# Tuning a nanobody against an archaeal response regulatory domain-containing protein

The target is a response regulatory domain-containing protein from Archaea: MNSKTNCEVALTHLKNKQFITAHNLFLNQADSVKKTEYLKSALLYMLAAECKTRQGKESKDEIEQAGNLFLQYSKTKTSKNIQGALLCASKCFLSLGEYDKAKISYQKAKTIISSTIEISRPIVIIEDSKAITMKLQNYVEKLGYDKILVYENGKDGLEGCKKLFSENKHPIVLLDMGLPDFDGDVIAMKLLKEKIDLQIIVITADDKTSKRVNKTISSGVAAFIQKPFTLDEIKNAVDVAESEYSLLQ

The starting binder is a nanobody, numbered sequentially along its chain: QVQLVESGGGLVQAGGSLRLSCAASGSDFRLYIMGWYRQAPGKQREVVATSFGPGFTSYADSVKGRFTISRDNDKNTVDLQMNNLKPEDTADYYCRALRFRGLFTIESYWGQGTQVTVSS

A model of the two together, with the target as the first chain:
């Protein structure tokens, strides 16, 4: 039994709107690695929480576990993004109304030296279609973004984002699901491993993924936009990403 | 759905005080992060003060010690007491209600704003 294989099965059930089955698989995987892989476990608990939200059920237990695991991740020697982990923990606790825990996590994050000097955030487009890229680039330029980086595959997109992270930049990532080298889910997870508070907007042609009501998915992991898309859809997704970013600064 | 109505703006002399109030409709007010933002002419909108919850606030450096945010979860209000006002505080002031539903979901609502003018 391989955790990669189990994750692909759970993601397939989520994609097919089999939320109860997906929830159980994400939860079991999160439990199985929670003592050894804090970040992976935290993200799996958040995926389990999303499955409950899609069922109209409360997800407080999953969010609490994720918050605690983000805190544990922030304390490890291998933590690459301690401030990001603390901010994610604070978001989990705020969503639960646990203000004391949220305040402690937030205050710890603010004491870590991290400069966000970039007034205009970079836009990263990871998309292999030049027609779609030109359309996306035109739209984000109309929204006032002038630092736009385009990558035609997942590997180059990941390396480009890593460079931005090393420069303390906080890009908004527009990610196509149908990349030539990796599925978008894999790229999104790799990016979040590098920067767990990264805002990723997913763009897809897949009708099955477009049937998911995406009102509850915000910046950071996924907001879904179906191709073909409009300027207003891009604007709304970017506005959500900017709102979360400005609040947590 | 949350609706926000600001009040309390107006014209005031430098060194004076104003109290802004924001009334919110809807349930679960306690779970909302309530904030005051401002936008001066030709400038970008900026955060002024944030109430994340009871005893959990944050202020922009330019207003620390002069402005105080307070909330009343029974009345669904958030107020901004602005003391020792300066001409550079002149702006439209906006109330915002924001709620995280876990890591992935954010709800955000804005009021229509109230004008504050500080004369020298």
């Amino acid at each position: 039994m391989n955790s990669k294989t189990n994750c692909e099965v759970a993601l397939t059930h989520l994609k097919n709107k089999q939320f109860i089955t997906a929830h159980n698989l994400f939860l079991n995987q999160a439990d199985s690695v929670k003592k050894t892989e804090y970040l992976k476990s935290a993200l799996l608990y958040m995926l389990a929480a999303e499955c409950k939200t899609r069922q109209g059920k409360e997800s407080k237990d999953e969010i609490e576990q994720a918050g605690n695991l983000f805190l544990q991740y922030s304390k490890t020697k291998t933590s690459k993004n301690i401030q990001g982990a603390l901010l994610c923990a604070s978001k989990c606790f705020l969503s639960l109304g646990e203000y004391d825990k949220a305040k402690i996590s937030y205050q710890k994050a603010k004491t870590i030296i991290s400069s966000t000097i970039e007034i205009s955030r970079p836009i990263v487009i990871i998309e292999d279609s030049k027609a779609i890229t030109m359309k996306l680039q035109n739209y984000v330029e109309k929204l006032g973004y002038d630092k736009i980086l385009v990558y035609e595959n997942g590997k180059d997109g990941l390396e480009g984002c890593k460079k931005l992270f090393s420069e303390n930049k906080h890009p908004i990532v527009l990610l196509d699901m149908g990349l030539p080298d990796f599925d978008g889910d894999v790229i999104a997870m790799k990016l979040l491993k590098e920067k767990i508070d990264l805002q990723i907007i997913v763009i897809t042609a897949d009708d099955k993924t477009s049937k998911r009501v995406n009102k509850t998915i915000s910046s950071g992991v996924a907001a879904f936009i179906q191709k073909p898309f409009t300027l207003d859809e891009i604007k709304n997704a970017v506005d959500v990403a900017e709102s979360e970013y400005s609040l947590l600064q | 759905q949350v609706q926000l109505v600001e009040s309390g703006g107006g014209l005031v002399q430098a060194g004076g005080s104003l109290r802004l109030s924001c009334a919110a409709s809807g349930s679960d007010f306690r779970l909302y992060i309530m904030g005051w933002y401002r936008q001066a002419p030709g400038k970008q909108r900026e955060v002024v003060a944030t109430s994340f919850g009871p005893g959990f606030t944050s202020y922009a450096d330019s207003v620390k010690g002069r402005f105080t945010i307070s909330r009343d979860n029974d009345k669904n209000t958030v107020d901004l007491q602005m003391n020792n006002l300066k001409p550079e505080d002149t702006a439209d002031y906006y109330c915002r209600a924001l709620r995280f539903r876990g890591l992935f979901t954010i709800e955000s609502y804005w009021g229509q704003g109230t004008q504050v003018t500080v004369s020298s």

All structures here are computed models, so every binding outcome is a prediction rather than a measurement.

## Step 1: Ile33Val, Phe52Leu, Thr105Ser, Ile106Leu

In the starting binder, our first parent sequence, Ile33 (CDR1) rests on target Leu247, and Phe52 (CDR2) on Leu94 and Tyr106. In CDR3, Thr105 meets target Thr216, and Ile106 meets Ser218 and Glu244. For predicted binding, these mutations are harmful. The model cannot place the variant reliably, though trimming three contacting side chains plausibly loosens the fit.

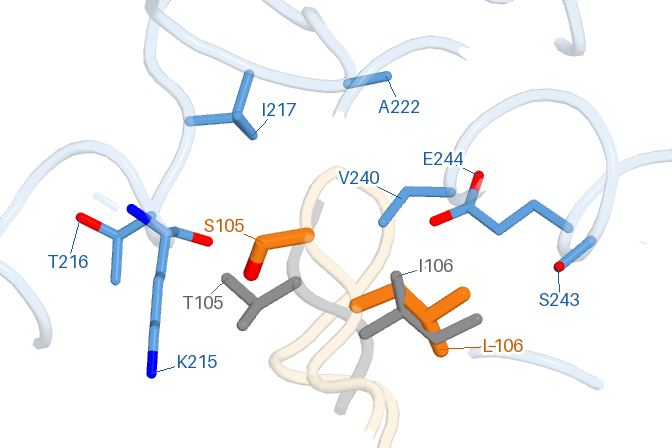
Thr105Ser and Ile106Leu near target Thr216, Ile217 and Glu244, with old side chains gray, new ones orange and target residues blue. Each close-up shows one of several predicted models, with close polar atoms joined by dashes; the text goes by what most predictions agree on, which may be fewer bonds.

## Step 2: Arg30Gln, Ser58Leu, Phe100Leu, Leu103Gln

The binder's Arg30 backbone hydrogen-bonds to target Tyr99, and Ser58 grazes Tyr106. In CDR3, Phe100 lies against target Lys91, Leu94, Glu244 and Leu248, while Leu103 occupies a pocket of Met46, Phe70, Cys88 and Lys91. Carrying these mutations, the binder is greatly impaired in predicted binding. No dependable pose emerges; polar glutamine may suit that largely hydrophobic pocket poorly.

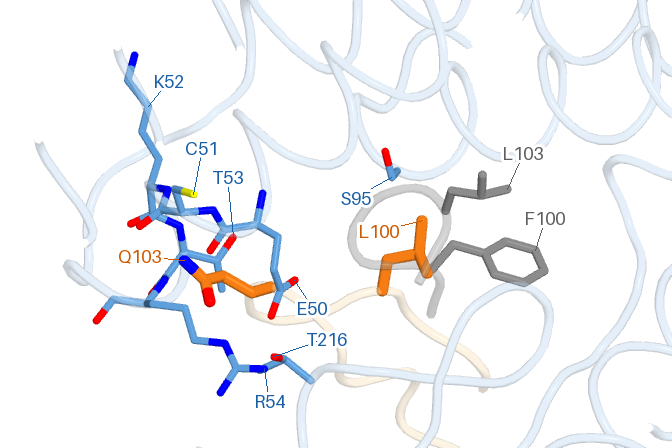
Leu103Gln and Phe100Leu, overlaid on the parent's pose, near target Glu50, Thr53 and Ser95.

## Step 3: Leu31Ile, Pro54Trp, Arg96Lys, Phe104Trp

Binder Leu31 brushes target Gly97 and Tyr99, Pro54 sits against Tyr99, and Arg96 hydrogen-bonds to Ser243. Phe104 contacts target Met46 and Val221, with a backbone hydrogen bond to Ser218. This variant is predicted to underperform the parent sequence by a wide margin. Its placement is uncertain, and crowding by two tryptophans is only one possible cause.

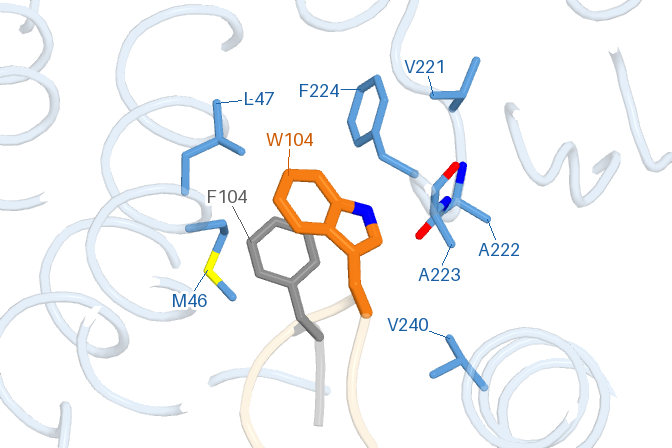
Phe104Trp near target Met46, Leu47 and Val221.

## Step 4: Leu31Asn, Ile33Leu, Pro54Gly, Gly102Ala

Binder Leu31 and Pro54 again give up their places beside target Tyr99, and Ile33 beside Leu247. Gly102 only skims target Met46, Ile63 and Ser95. The variant is expected to be a far worse binder than the parent sequence. There is no trustworthy pose to explain this, but exchanging proline and glycine for other residues can alter loop shape.

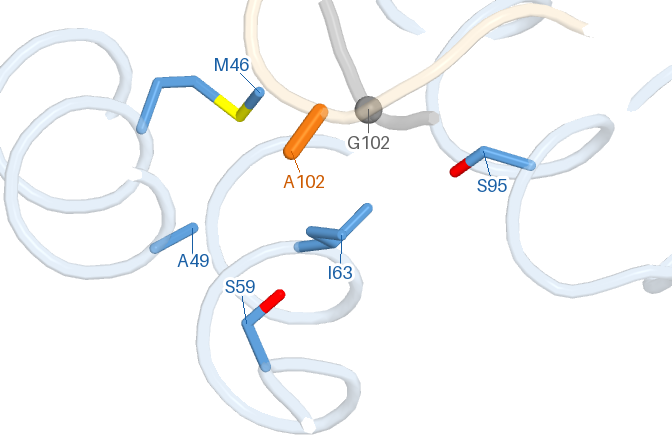
Gly102Ala, overlaid on the parent's pose, near target Met46, Ile63 and Ser95.

## Step 5: Ser108Asn

Binder Ser108, late in CDR3, has no lasting contact with the target. For predicted binding, the mutation is essentially inconsequential, and it is not kept. Asn108 reaches target Val240, while binder Phe104 loses Val221, so the changes may cancel.

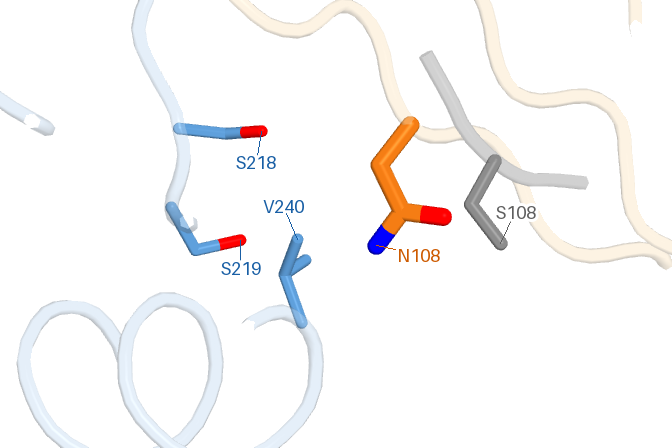
Ser108Asn near target Ser218, Ser219 and Val240.

## Step 6: Phe52Leu, Phe100Met, Leu103Met, Thr105Gly

Binder Phe52 and Phe100 both lean on target Leu94, Leu103 fills the Met46 pocket, and Thr105 touches Thr216. With these mutations, modelled binding is severely impaired relative to the parent sequence. No reliable complex forms in the model. Losing two aromatic rings may matter, but neither change is tested alone.

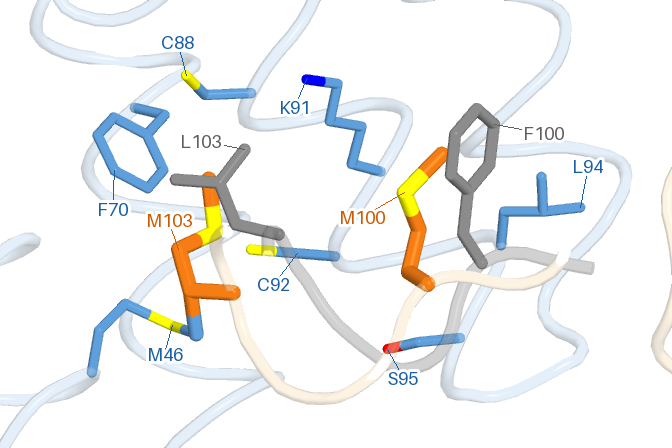
Leu103Met and Phe100Met near target Met46, Phe70, Cys88 and Lys91.

## Step 7: Pro54Phe

Binder Pro54, in CDR2, nestles against target Tyr99. The phenylalanine variant falls far below the parent sequence in predicted binding and cannot be positioned with confidence. Since tryptophan and glycine here also appear in poorly scoring variants, proline's backbone constraint may matter more than side-chain size.

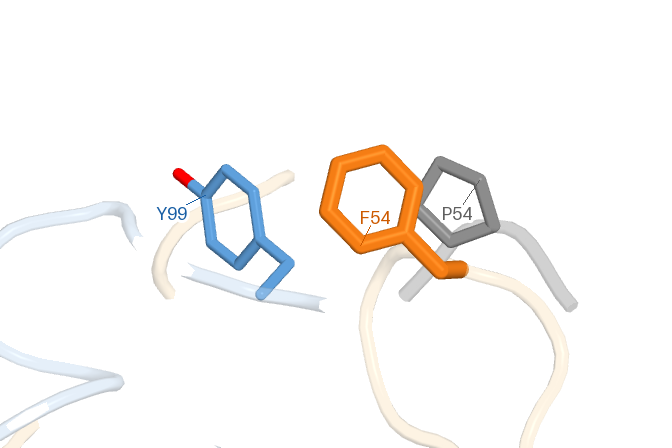
Pro54Phe beside target Tyr99.

## Step 8: Phe100Trp

Binder Phe100 spans target Lys91, Leu94, Glu244 and Leu248. The tryptophan variant is predicted to be a far better binder and becomes the parent sequence.

The binder settles into a different pose. Trp100 now contacts target Met46, Cys88, Lys91 and Cys92, and its backbone hydrogen-bonds to Ser95. It effectively takes over the pocket from binder Leu103, which leaves Cys88 and Lys91. Binder Phe104 loses Met46, but Leu31 gains target Leu96, Arg96 gains Val240, and framework Asn73 hydrogen-bonds to Tyr99. The broad indole ring probably fills the pocket better than leucine does, although the rearrangement may contribute too.

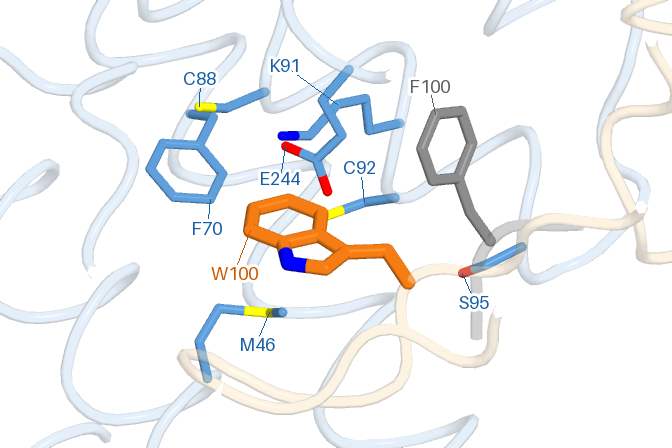
Phe100Trp among target Met46, Phe70, Cys88, Lys91, Cys92 and Ser95.

## Step 9: Arg30Asn, Leu31Phe, Leu103Met, Ile106Ser

Binder Arg30 bonds through its backbone to target Tyr99, Leu31 touches Leu96, and Ile106 lightly brushes the Gly220 region and Glu244. Leu103 now lies on target Met46, Leu47 and Leu192, its backbone hydrogen-bonded to Met46 and Glu50. These mutations are predicted to harm binding and are dropped.

The pose moves again. Binder Asn30 and Ser106 make only glancing contacts, and Phe31 makes no stable one. Met103 enters the pocket of target Phe70, Cys88 and Cys92, while Trp100 picks up Leu94. Competition for the pocket and a looser CDR1 are both plausible causes.

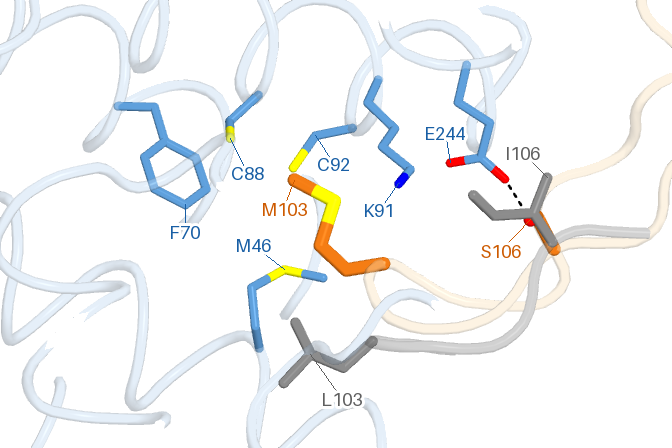
Leu103Met and Ile106Ser, with the parent overlaid on the new pose, near target Met46, Phe70, Cys88 and Glu244.

## Step 10: Gly55Ser, Ser58Glu, Ile106His, Ser108Asn

The binder's Gly55 backbone hydrogen-bonds to target Lys103, and Ser58 has no persistent partner. Ile106 skims the Gly220 region, and Ser108 skims Val240. Carrying these mutations, the binder is improved in predicted binding and becomes the parent sequence.

Binder Ser55 keeps the backbone bond, and Asn108 remains peripheral. Binder Glu58 forms a salt bridge with target Lys110 and both packs against and hydrogen-bonds to Tyr106. His106 lies against target Ser219, Gly220 and Gln249, bonding to the backbones of Ser219 and Gln249. Binder Arg99 gains a hydrogen bond to Ser95, though some packing is lost elsewhere. The new polar pairings likely help, but no single mutation can be credited.

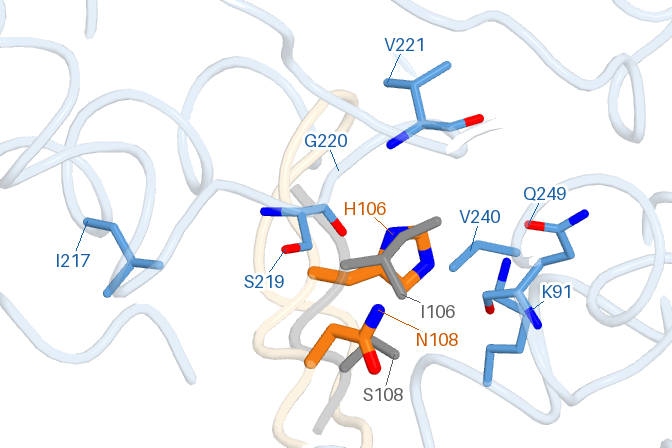
Ile106His and Ser108Asn near target Ser219, Gly220, Val240 and Gln249.

## Step 11: Gly53Ala, Glu58Asn, Leu103Tyr, Phe104Asn

Binder Gly53 grazes target Tyr99, Glu58 pairs with Lys110 and Tyr106, and Leu103 lies on Met46, Leu47 and Leu192. Phe104 covers target Leu47, Glu50, Asp185 and Ala188, with backbone bonds to Glu50 and Gly220. This variant greatly underperforms the parent sequence in modelled binding. Its pose is unresolved, but neutral asparagines can supply neither the salt bridge nor the aromatic surface.

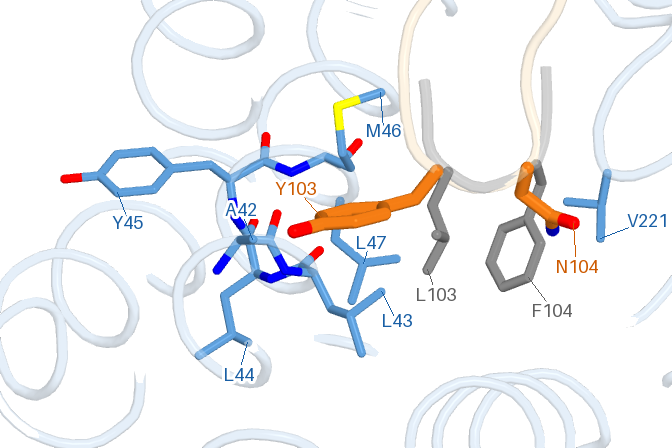
Leu103Tyr and Phe104Asn, overlaid on the parent's pose, near target Leu43, Met46 and Leu47.

## Step 12: Phe56Ile, Leu103Gly, Phe104Met, Thr105Ser

Binder Phe56 rests on target Leu94, Ala102, Lys103 and Tyr106. Leu103 and Phe104 share target Leu47, while Thr105 hydrogen-bonds to Glu50 and touches Thr53. The variant is predicted to be a much worse binder than the parent sequence. The model finds no convincing placement, perhaps because both CDR2 and CDR3 lose hydrophobic surface.

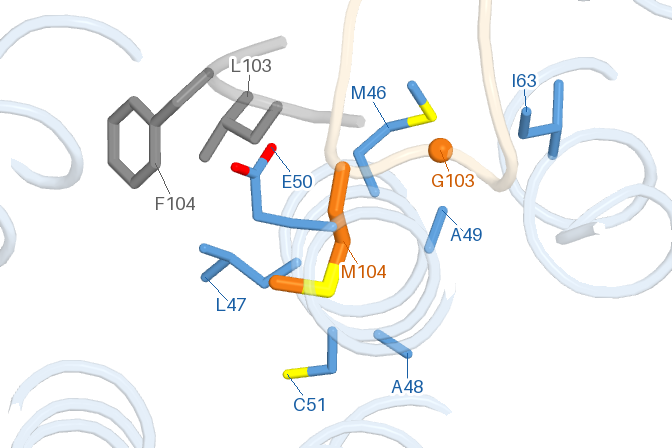
Phe104Met and Leu103Gly, overlaid on the parent's pose, near target Met46, Leu47 and Glu50.

## Step 13: Gly102Val

Binder Gly102 makes only faint contact with target Met46, Ala49 and Glu50. For computed binding, this mutation is harmful and is not kept.

The pose changes, and Val102 packs into target Met46, Phe70, Cys88 and Lys91, with a backbone bond to Ser246. Binder Trp100 gains target Leu94 and Tyr106, while Leu31 loses Leu96. Glycine probably permits a loop shape that seats Trp100 in the pocket, so extra contacts at one position need not improve the whole.

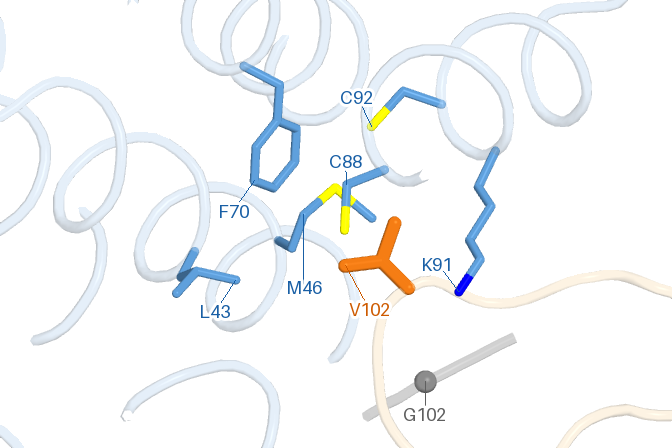
Gly102Val, with the parent overlaid on the new pose, near target Met46, Phe70, Cys88 and Lys91.

## Step 14: Gly102Tyr, Leu103Ala, Thr105Ser, Tyr109Ala

Binder Gly102, Leu103 and Thr105 run alongside target Met46 to Thr53, the latter two bonding to Glu50. Tyr109 has no consistent target contact. With these mutations, predicted binding is greatly impaired relative to the parent sequence.

In the altered pose, binder Tyr102 touches target Thr53, Ala103 keeps only Met46, Ser105 grazes Ser218, and Ala109 stays clear. Losing the Glu50 hydrogen bonds and much of Leu103's packing likely contributes.

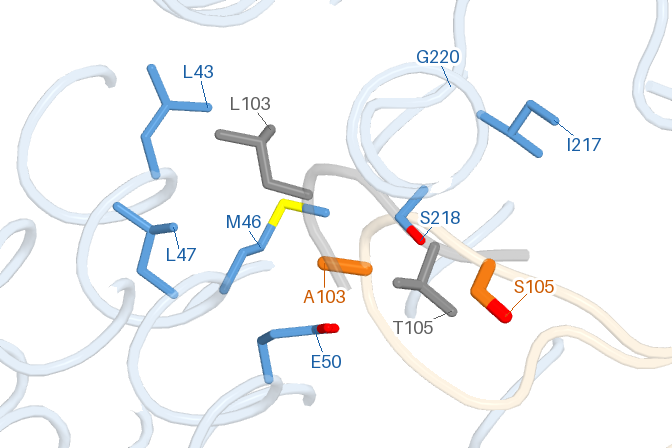
Leu103Ala and Thr105Ser near target Met46, Leu47, Glu50 and Ser218.

## What this target wants from a binder

The best design comes from step 10 and carries Gly55Ser, Ser58Glu, Phe100Trp, Ile106His and Ser108Asn. It has a confidently modelled interface and is predicted to bind far better than the start.

Its sequence is: QVQLVESGGGLVQAGGSLRLSCAASGSDFRLYIMGWYRQAPGKQREVVATSFGPSFTEYADSVKGRFTISRDNDKNTVDLQMNNLKPEDTADYYCRALRWRGLFTHENYWGQGTQVTVSS

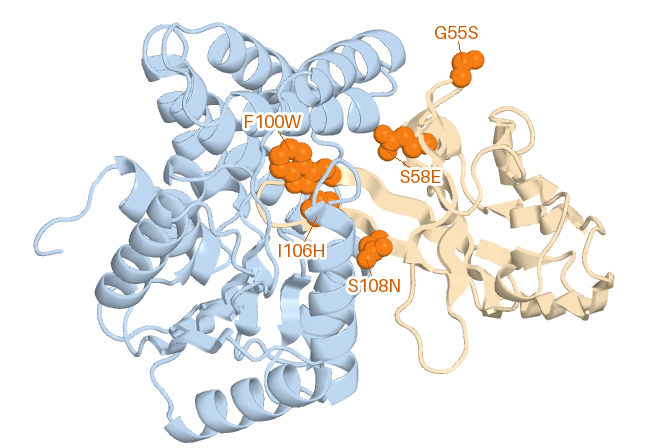
The final complex, with the target pale blue, the binder pale orange and the mutated side chains as orange spheres.

The predictions most clearly favor tryptophan at binder position 100, in the pocket of target Met46, Phe70, Cys88, Lys91 and Cys92. Single mutations also support keeping Pro54 against target Tyr99 and a flexible glycine at binder position 102.

Evidence from combined mutations is less direct. It favors hydrophobic Leu103 and Phe104 over target Leu47, Thr105 bonding to target Glu50, and aromatic Phe52 and Phe56 around target Leu94. It also favors an acidic residue at binder position 58, facing target Lys110, and histidine at 106, within reach of the target's exposed backbone. Binder position 108 seems to matter little.

The models argue against stripping hydrophobic surface from these contacts, replacing the loop-shaping proline or glycine, and adding CDR3 side chains that compete with Trp100 for its pocket.